# Reading an antibody interface with ThiS

A glycine, the second of a pair, forms the distinctive tip of ThiS, a protein involved in thiamine biosynthesis. The target here was ThiS from Bacteroidales, and the binder was an antibody Fv.

Target sequence: MKVQVNNKEVEMTPASTLTQLAAQLELPVQGIAIAVNNKMIPRSEWEKFALQENDNLVVIKAACGG

Starting design: VH: QVQLQESGPGLVKPSETLSLTCTVSGGSISSGSYIWGWIRQPPGKGLEWIGSIIVGGATTYNPSLKSRVTISVDTSKNQFSLKMNSMTAADTAVYYCARIDLLPDKSNSRKSFLAFIYWGQGTLVTVSS VL: QSALTQPPSVSGAPGQRVAISCTGSSAKVGDDYYMHWYQQLPRTAPKLLIYGNSNRPSGVPDRFSGSQSGTSASLVITGLQPEDEADYFCQSTLLSEMTQVFGTGTKVTVL

Here is the predicted structure of the unmutated complex.
Amino acid sequence: MKVQVNNKEVEMTPASTLTQLAAQLELPVQGIAIAVNNKMIPRSEWEKFALQENDNLVVIKAACGG
Amino acid sequence: QVQLQESGPGLVKPSETLSLTCTVSGGSISSGSYIWGWIRQPPGKGLEWIGSIIVGGATTYNPSLKSRVTISVDTSKNQFSLKMNSMTAADTAVYYCARIDLLPDKSNSRKSFLAFIYWGQGTLVTVSS
Amino acid sequence: QSALTQPPSVSGAPGQRVAISCTGSSAKVGDDYYMHWYQQLPRTAPKLLIYGNSNRPSGVPDRFSGSQSGTSASLVITGLQPEDEADYFCQSTLLSEMTQVFGTGTKVTVL
């Protein structure tokens, strides 16, 4: 399964969730926001949000301090 | 159509705290998962991003202002707010609230960009004794 | 944060072409950086004019165009109209962060 993350292609296991994507990309536990297909997905929904082929993801890190 | 309106005092004394509120109408601040930001513009000068917030998520500040800025959300009032401590004459500016949207690239729908699409009218804040 | 550098002013007669440059000195080059342009009419809030280097939002005339090469971007106005007299700001964005940097601004004067 292929998705776009910050305009770059990433391979994922089929039926992966946002939680699994965050783990695969080694994203920080806090200070992260993820949008899928132009919609921000609340962190409380990540474990149940199944990714699909060609989903477009934007991962935004809170850059405290610059 | 979503509309944003800034409110707060137009005059602040040096060393005091500025408190501004942006009221959102024509849409819910907690729905749609948007990014909400504050920008300022000294009279006759350019734009300076202050900070942004995602409801229920991350808050990010301009590093040059981070030590004295707090952005917060009140979902029950459909508002987000700016507090800026230790105001000086250099902080005199028009303050805007704005909504940041993810906009798709027209030639490649698999690309997206973050841009300020909806702006409030702005409110002038003067710092003077 | 460093502002992006723009010429302070440009001018042109109606119907002419003007170009506004926007140059970053230390901006990271690559796929992560994108330029936006905002138009600010006198005494109004800025309005998004160009996003993602070259995209026009609905309602923006096609005489406005944008491009980006390396750490530099350009806004071009063809067929200059009197209503185009405004301030224009570029903005760079790093897609992976919410940090925002605006240019120094350019006043366009229609002669």

Every structure and binding outcome below came from computation, not experiment. Residues are numbered sequentially along each chain, not by an antibody scheme.

In the starting model, the heavy-chain loop CDR-H3 and the light-chain loop CDR-L3 lay against the target strand bearing Val58 and Ile60, with polar contacts nearby. Each variant was built on the best design so far, the incumbent, and compared with it.

## 1. Heavy-chain Pro104Gln

Heavy-chain Pro104, in CDR-H3, only grazed target Asn38. Incorporating Pro104Gln was predicted to leave affinity about the same, so the starting design stayed. Glutamine also just brushed Asn38, apparently finding no partner for its amide, and heavy-chain Pro63 lost contact with target Gly65.

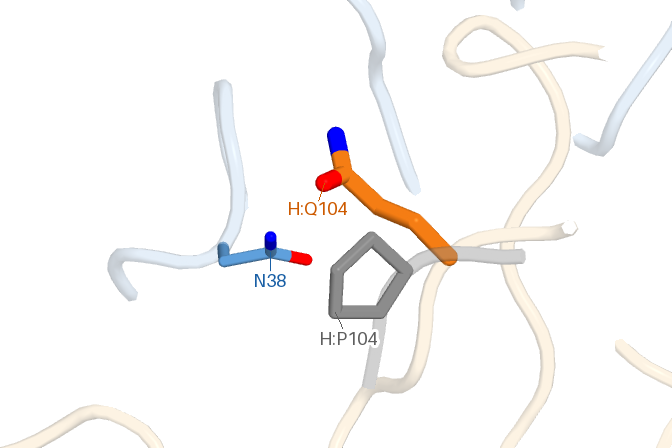
Heavy-chain Pro104Gln beside target Asn38, with the old side chain gray, the new one orange and the target blue. Only one of the repeated predictions is pictured each time, with dashes for its possible hydrogen bonds; some don't hold up in repeat predictions, and the text doesn't count them.

## 2. Heavy-chain Arg110Tyr

Heavy-chain Arg110, in CDR-H3, rested against target Asn54. With Arg110Tyr, modelled binding held, and the incumbent stayed. Tyrosine touched target Gln4 as well as Asn54, but heavy-chain Pro63 left target Gly65 and light-chain Leu95 left target Asn7. The gain and losses may have cancelled.

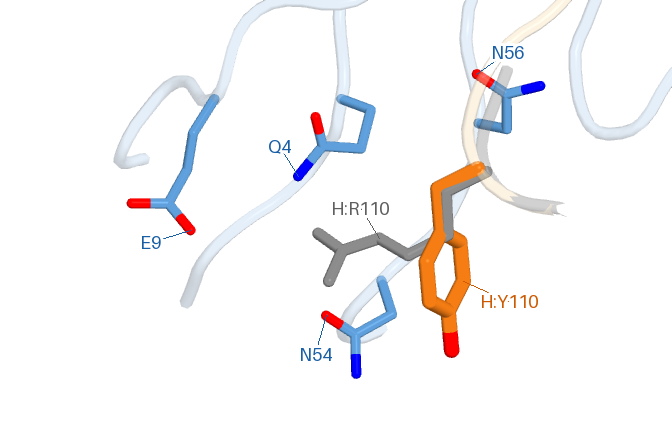
Heavy-chain Arg110Tyr with target Gln4, Glu9, Asn54 and Asn56.

## 3. Heavy-chain Gly32Leu

Heavy-chain Gly32, in CDR-H1, made marginal contact with target Met40. The Gly32Leu variant had a predicted affinity similar to the incumbent's and was not kept. Leucine found no lasting target contact, so its added hydrophobic surface probably went unused. Heavy-chain Pro63 again left target Gly65.

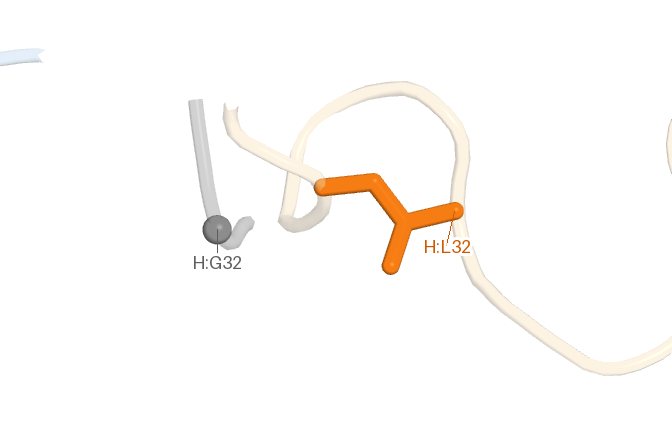
Heavy-chain Gly32Leu, with no target residue near enough to draw.

## 4. Heavy-chain Ser33Asn + Arg110Asn

Heavy-chain Ser33, in CDR-H1, skimmed target Met40, while heavy-chain Arg110 lay against target Asn54. Incorporating both asparagines was not expected to alter affinity, and neither was retained. Asn33 lightly touched target Lys39 and Met40, and Asn110 met target Gln4 instead of Asn54. Arginine's positive charge again seemed dispensable.

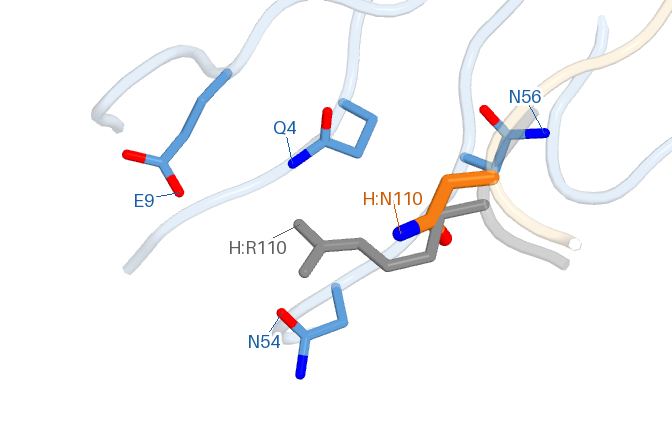
Heavy-chain Arg110Asn with target Gln4, Glu9, Asn54 and Asn56.

## 5. Heavy-chain Ile54Leu

Heavy-chain Ile54, in CDR-H2, sat just within reach of target Ala33 and Met40. With Ile54Leu, computed binding held, leaving the incumbent in place. Leucine settled against Ala33, suggesting that this position could accommodate a differently branched side chain of the same size.

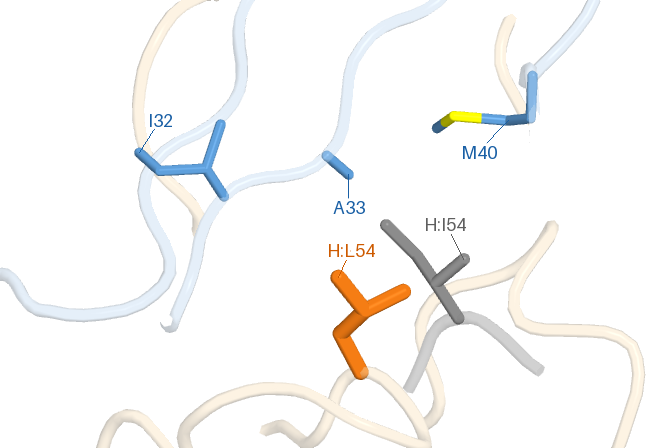
Heavy-chain Ile54Leu with target Ile32, Ala33 and Met40.

## 6. Heavy-chain Leu114Gln + light-chain Leu95Ser

Heavy-chain Leu114, in CDR-H3, covered target Ile60, and light-chain Leu95, in CDR-L3, lay against target Asn6, Asn7 and Val58. The variant's predicted affinity was lower than the incumbent's, and it was dropped.

No reliable bound arrangement emerged, so the new contacts could not be described. Polar side chains plausibly made poor covers for target Val58 and Ile60, since burying them costs hydrogen bonds to water. Neither substitution could be blamed individually.

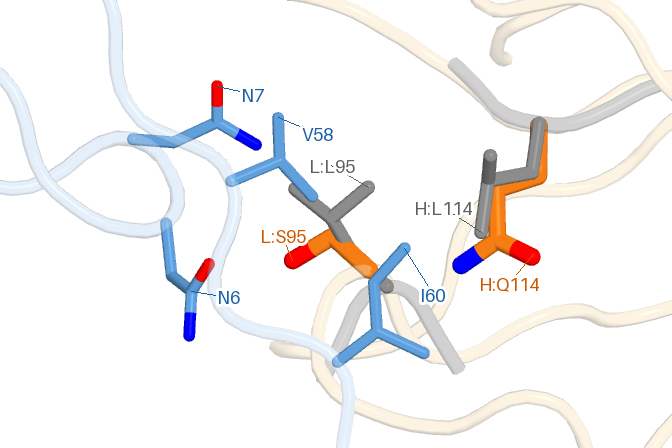
Heavy-chain Leu114Gln + light-chain Leu95Ser with target Asn6, Asn7, Val58 and Ile60.

## 7. Heavy-chain Leu102Ile

Heavy-chain Leu102, in CDR-H3, touched target Asn38 and Val58. Incorporating Leu102Ile was predicted to boost affinity, and this variant became the incumbent.

Isoleucine kept only the Asn38 contact, so the contacts did not explain the gain. Its side chain branches closer to the backbone, which might have favored a useful loop shape.

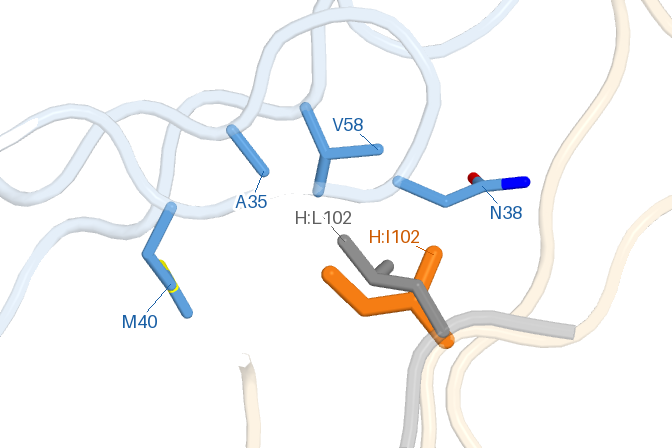
Heavy-chain Leu102Ile with target Ala35, Asn38, Met40 and Val58.

## 8. Heavy-chain Ala58Ile + Thr60Asp

In the incumbent's CDR-H2, heavy-chain Ala58 contacted target Gly31 and Ala62, while heavy-chain Thr60 grazed target Ala62 and Ala63. With this pair of substitutions, modelled binding improved, and both were carried forward.

Ile58 spread across target Gly31, Ile32, Ala33, Ile60, Lys61 and Ala62. Asp60 lay against target Ala62 and Ala63 and hydrogen-bonded to the latter's backbone. Elsewhere, heavy-chain Ile54 gained contact with target Met40, while heavy-chain Ser112 lost its hydrogen bond to target Asn38.

Small residues such as glycine and alanine leave room for a larger hydrophobic partner and keep their backbone accessible to a carboxylate. Either effect could have helped, but the variant did not separate them.

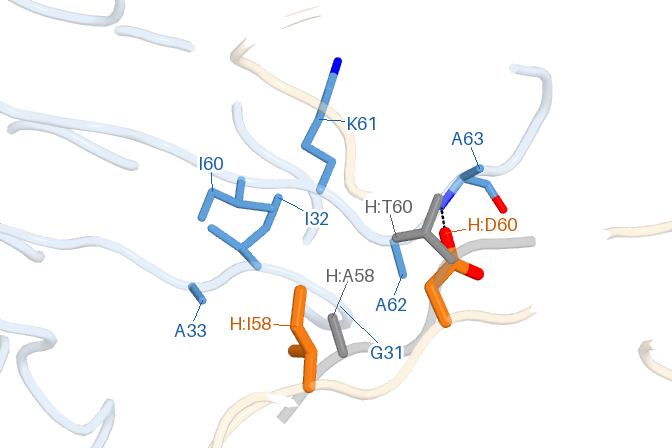
Heavy-chain Ala58Ile + Thr60Asp with target Gly31 to Ala33 and Ile60 to Ala63.

## 9. Heavy-chain Arg110Asp

Heavy-chain Arg110 now touched target Gln4 and Asn54. The Arg110Asp variant had a far lower predicted affinity than the incumbent and was discarded.

Aspartate contacted only Gln4. Asparagine, almost identical in shape, had done the same without evident cost, and tyrosine had also been tolerated, although both were tried on an earlier design. The likelier problem was therefore the added negative charge, perhaps repelled by target Asp55.

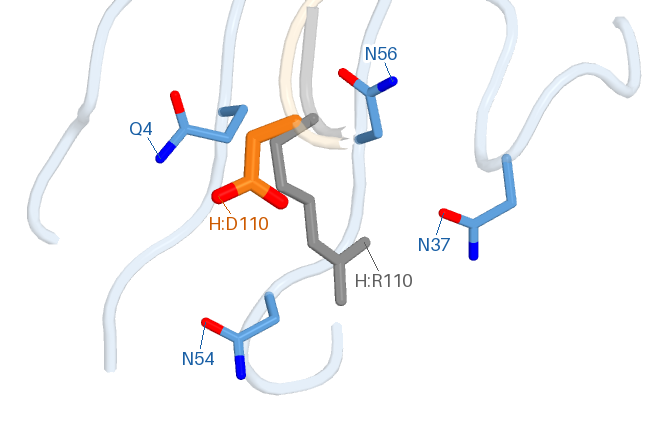
Heavy-chain Arg110Asp with target Gln4, Asn37, Asn54 and Asn56.

## 10. Light-chain Tyr33Ser + Leu95Ile

Light-chain Tyr33, in CDR-L1, had no persistent target contact, whereas light-chain Leu95 met target Asn6 and Val58. Incorporating the pair was predicted to make little difference to affinity, and the incumbent stayed. Ser33 remained unengaged, and Ile95 preserved both contacts, probably because it retained leucine's size and hydrophobicity.

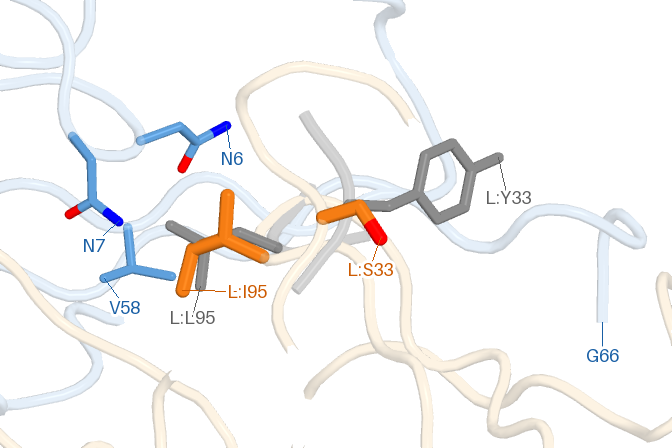
Light-chain Tyr33Ser + Leu95Ile with target Asn6, Asn7, Val58 and Gly66.

## 11. Heavy-chain Asp60Ile + Phe113Ser

Heavy-chain Asp60 touched target Ala62 and Ala63 and bonded to the Ala63 backbone, while heavy-chain Phe113, in CDR-H3, brushed target Asn7. With these substitutions, computed binding worsened, and neither was kept.

The new isoleucine touched target Ile60 instead, and Ser113 made no stable contact. Heavy-chain Ile54 reached target Ile60 as heavy-chain Leu114 lost it, and light-chain Ser96 lost its backbone hydrogen bond with target Lys61. Removing aspartate's hydrogen bond may have mattered, but phenylalanine could equally have been supporting its own loop.

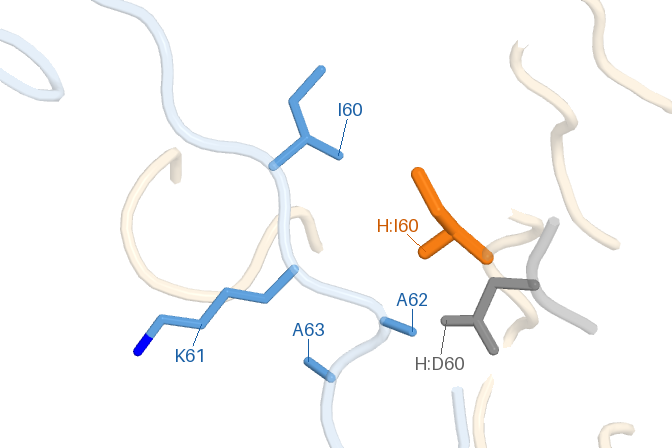
Heavy-chain Asp60Ile with target Ile60, Lys61, Ala62 and Ala63.

## 12. Light-chain Tyr33Ser

Light-chain Tyr33, still without a regular target partner, was now replaced alone. The variant's expected affinity was similar to the incumbent's, and it was not adopted. Serine was likewise unengaged. Read alongside variant 10, this suggested that light-chain Leu95Ile had also been roughly neutral.

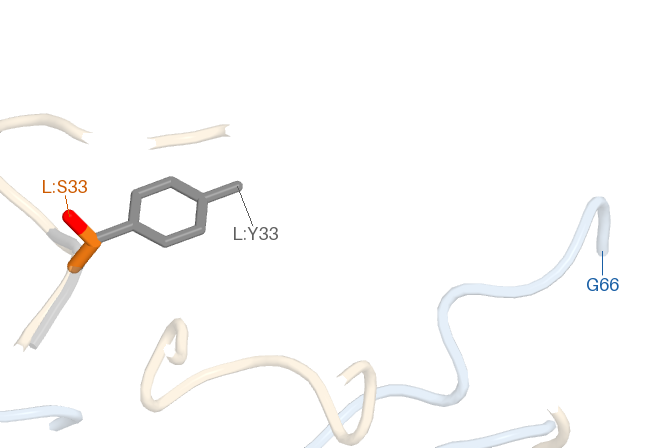
Light-chain Tyr33Ser with target Gly66.

## 13. Heavy-chain Ser109Gly + light-chain Lys28Glu

Neither heavy-chain Ser109, in CDR-H3, nor light-chain Lys28, in CDR-L1, consistently touched the target. Incorporating both substitutions was predicted to leave affinity much as it was, so the incumbent stood. The replacements made no lasting contacts either, which may explain why added flexibility and a reversed charge were tolerated.

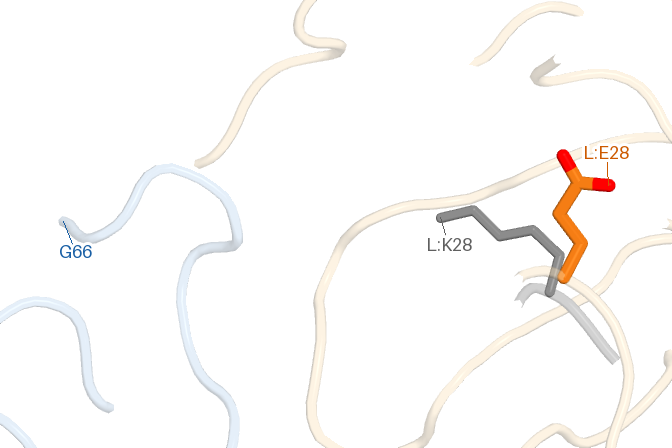
Light-chain Lys28Glu with target Gly66.

## 14. Heavy-chain Ser112Leu

Heavy-chain Ser112, in CDR-H3, hydrogen-bonded to target Asn56 and, through its own backbone, to target Asn7. With Ser112Leu, modelled binding improved, giving a new incumbent.

Leucine kept the backbone bond and lay against target Asn56 and Val58. The backbone of heavy-chain Arg110 gained hydrogen bonds to target Gln4 and Asn56, while heavy-chain Ile102 left target Asn38 and heavy-chain Lys111 left target Asn7. Covering valine and resettling the loop probably outweighed serine's side-chain bond, since such bonds must compete with water.

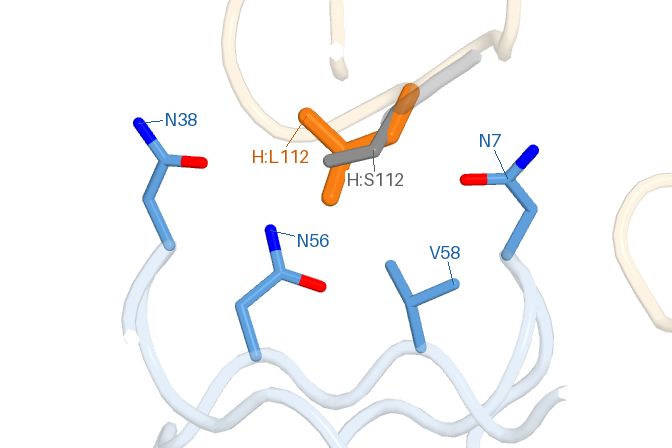
Heavy-chain Ser112Leu with target Asn7, Asn38, Asn56 and Val58.

## 15. Heavy-chain Ile58Trp

Heavy-chain Ile58 contacted target Gly31, Ile32, Ala33, Ile60, Ala62 and Gly66. The Ile58Trp variant had lower predicted affinity than the incumbent, so isoleucine stayed.

Tryptophan covered much the same patch, exchanging Gly66 for Lys61. Heavy-chain Ile54 shifted from target Met40 to Ala33 and Ile60, heavy-chain Ile102 regained target Asn38, and light-chain Met98 lost target Ile60. The bulky, rigid ring may have disturbed its neighbors' fit.

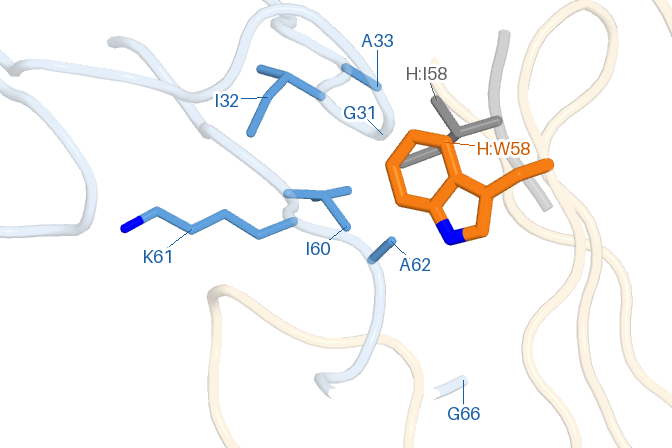
Heavy-chain Ile58Trp with target Gly31 to Ala33, Ile60 to Ala62, and Gly66.

## 16. Heavy-chain Ile54Phe + light-chain Ser96Phe

Heavy-chain Ile54 rested on target Met40, and light-chain Ser96, in CDR-L3, shared a backbone-to-backbone hydrogen bond with target Lys61. Incorporating both phenylalanines was predicted to reduce affinity sharply, and the pair was rejected.

Both interactions survived, with Phe54 adding target Ala33 and Phe96 adding target Asn6. Heavy-chain Ile35 also reached target Ile60, but heavy-chain Ile102 and light-chain Leu95 both lost target Val58. One ring or both may have wedged the binder away from that valine.

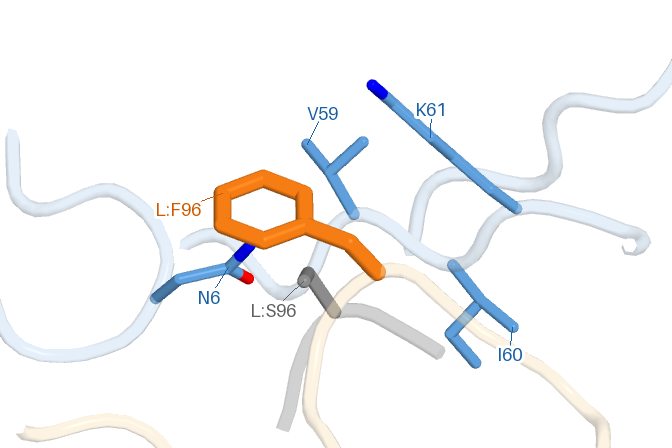
Light-chain Ser96Phe with target Asn6, Val59, Ile60 and Lys61.

## The resulting design

The best design was variant 14, carrying heavy-chain Ala58Ile + Thr60Asp + Leu102Ile + Ser112Leu and an unchanged light chain. Its predicted binding was far better than the starting design's, and its interface was modelled with confidence.

Final design: VH: QVQLQESGPGLVKPSETLSLTCTVSGGSISSGSYIWGWIRQPPGKGLEWIGSIIVGGITDYNPSLKSRVTISVDTSKNQFSLKMNSMTAADTAVYYCARIDILPDKSNSRKLFLAFIYWGQGTLVTVSS VL: QSALTQPPSVSGAPGQRVAISCTGSSAKVGDDYYMHWYQQLPRTAPKLLIYGNSNRPSGVPDRFSGSQSGTSASLVITGLQPEDEADYFCQSTLLSEMTQVFGTGTKVTVL

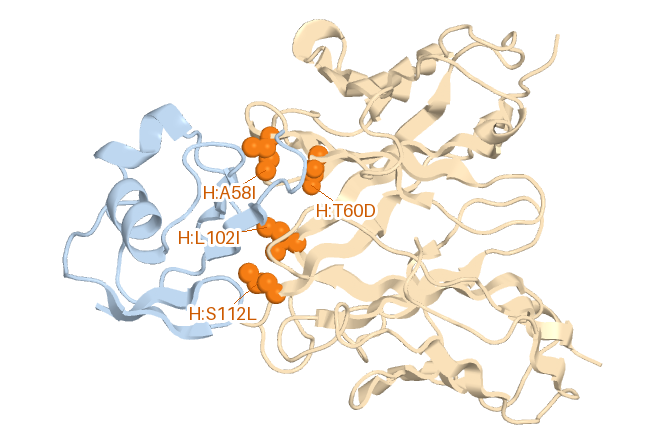
The final complex, with the target pale blue, the binder pale orange and the substituted side chains as orange spheres.

## What this target wanted from a binder

The predictions favored medium-sized aliphatic side chains over the target's strands. Heavy-chain Ile102 and Leu112 and light-chain Leu95 covered target Val58. Heavy-chain Ile58 and Leu114 and light-chain Met98 surrounded target Ile60, and heavy-chain Ile54 met target Met40.

The favored design framed this core with polar partners. Heavy-chain Asp60, introduced together with Ile58, bonded to the backbone of target Ala63 and Cys64, while heavy-chain Thr59 and Lys66 also held the tail. Heavy-chain Ser33 bonded to target Asn38, light-chain Tyr34 bonded to target Asn7, and light-chain Asp32 formed a salt bridge with target Lys8. Heavy-chain Arg110 and Leu112 and light-chain Ser96 supplied backbone hydrogen bonds. Several of these positions were never varied, so their importance remained an inference.

The predictions argued against aspartate at heavy-chain 110 and tryptophan at heavy-chain 58. They also disfavored, as pairs, polar residues at heavy-chain 114 and light-chain 95, phenylalanines at heavy-chain 54 and light-chain 96, and heavy-chain Asp60Ile + Phe113Ser. Substitutions confined to the fringe changed little. Overall, the models preferred a snug aliphatic fit that preserved the surrounding backbone hydrogen bonds.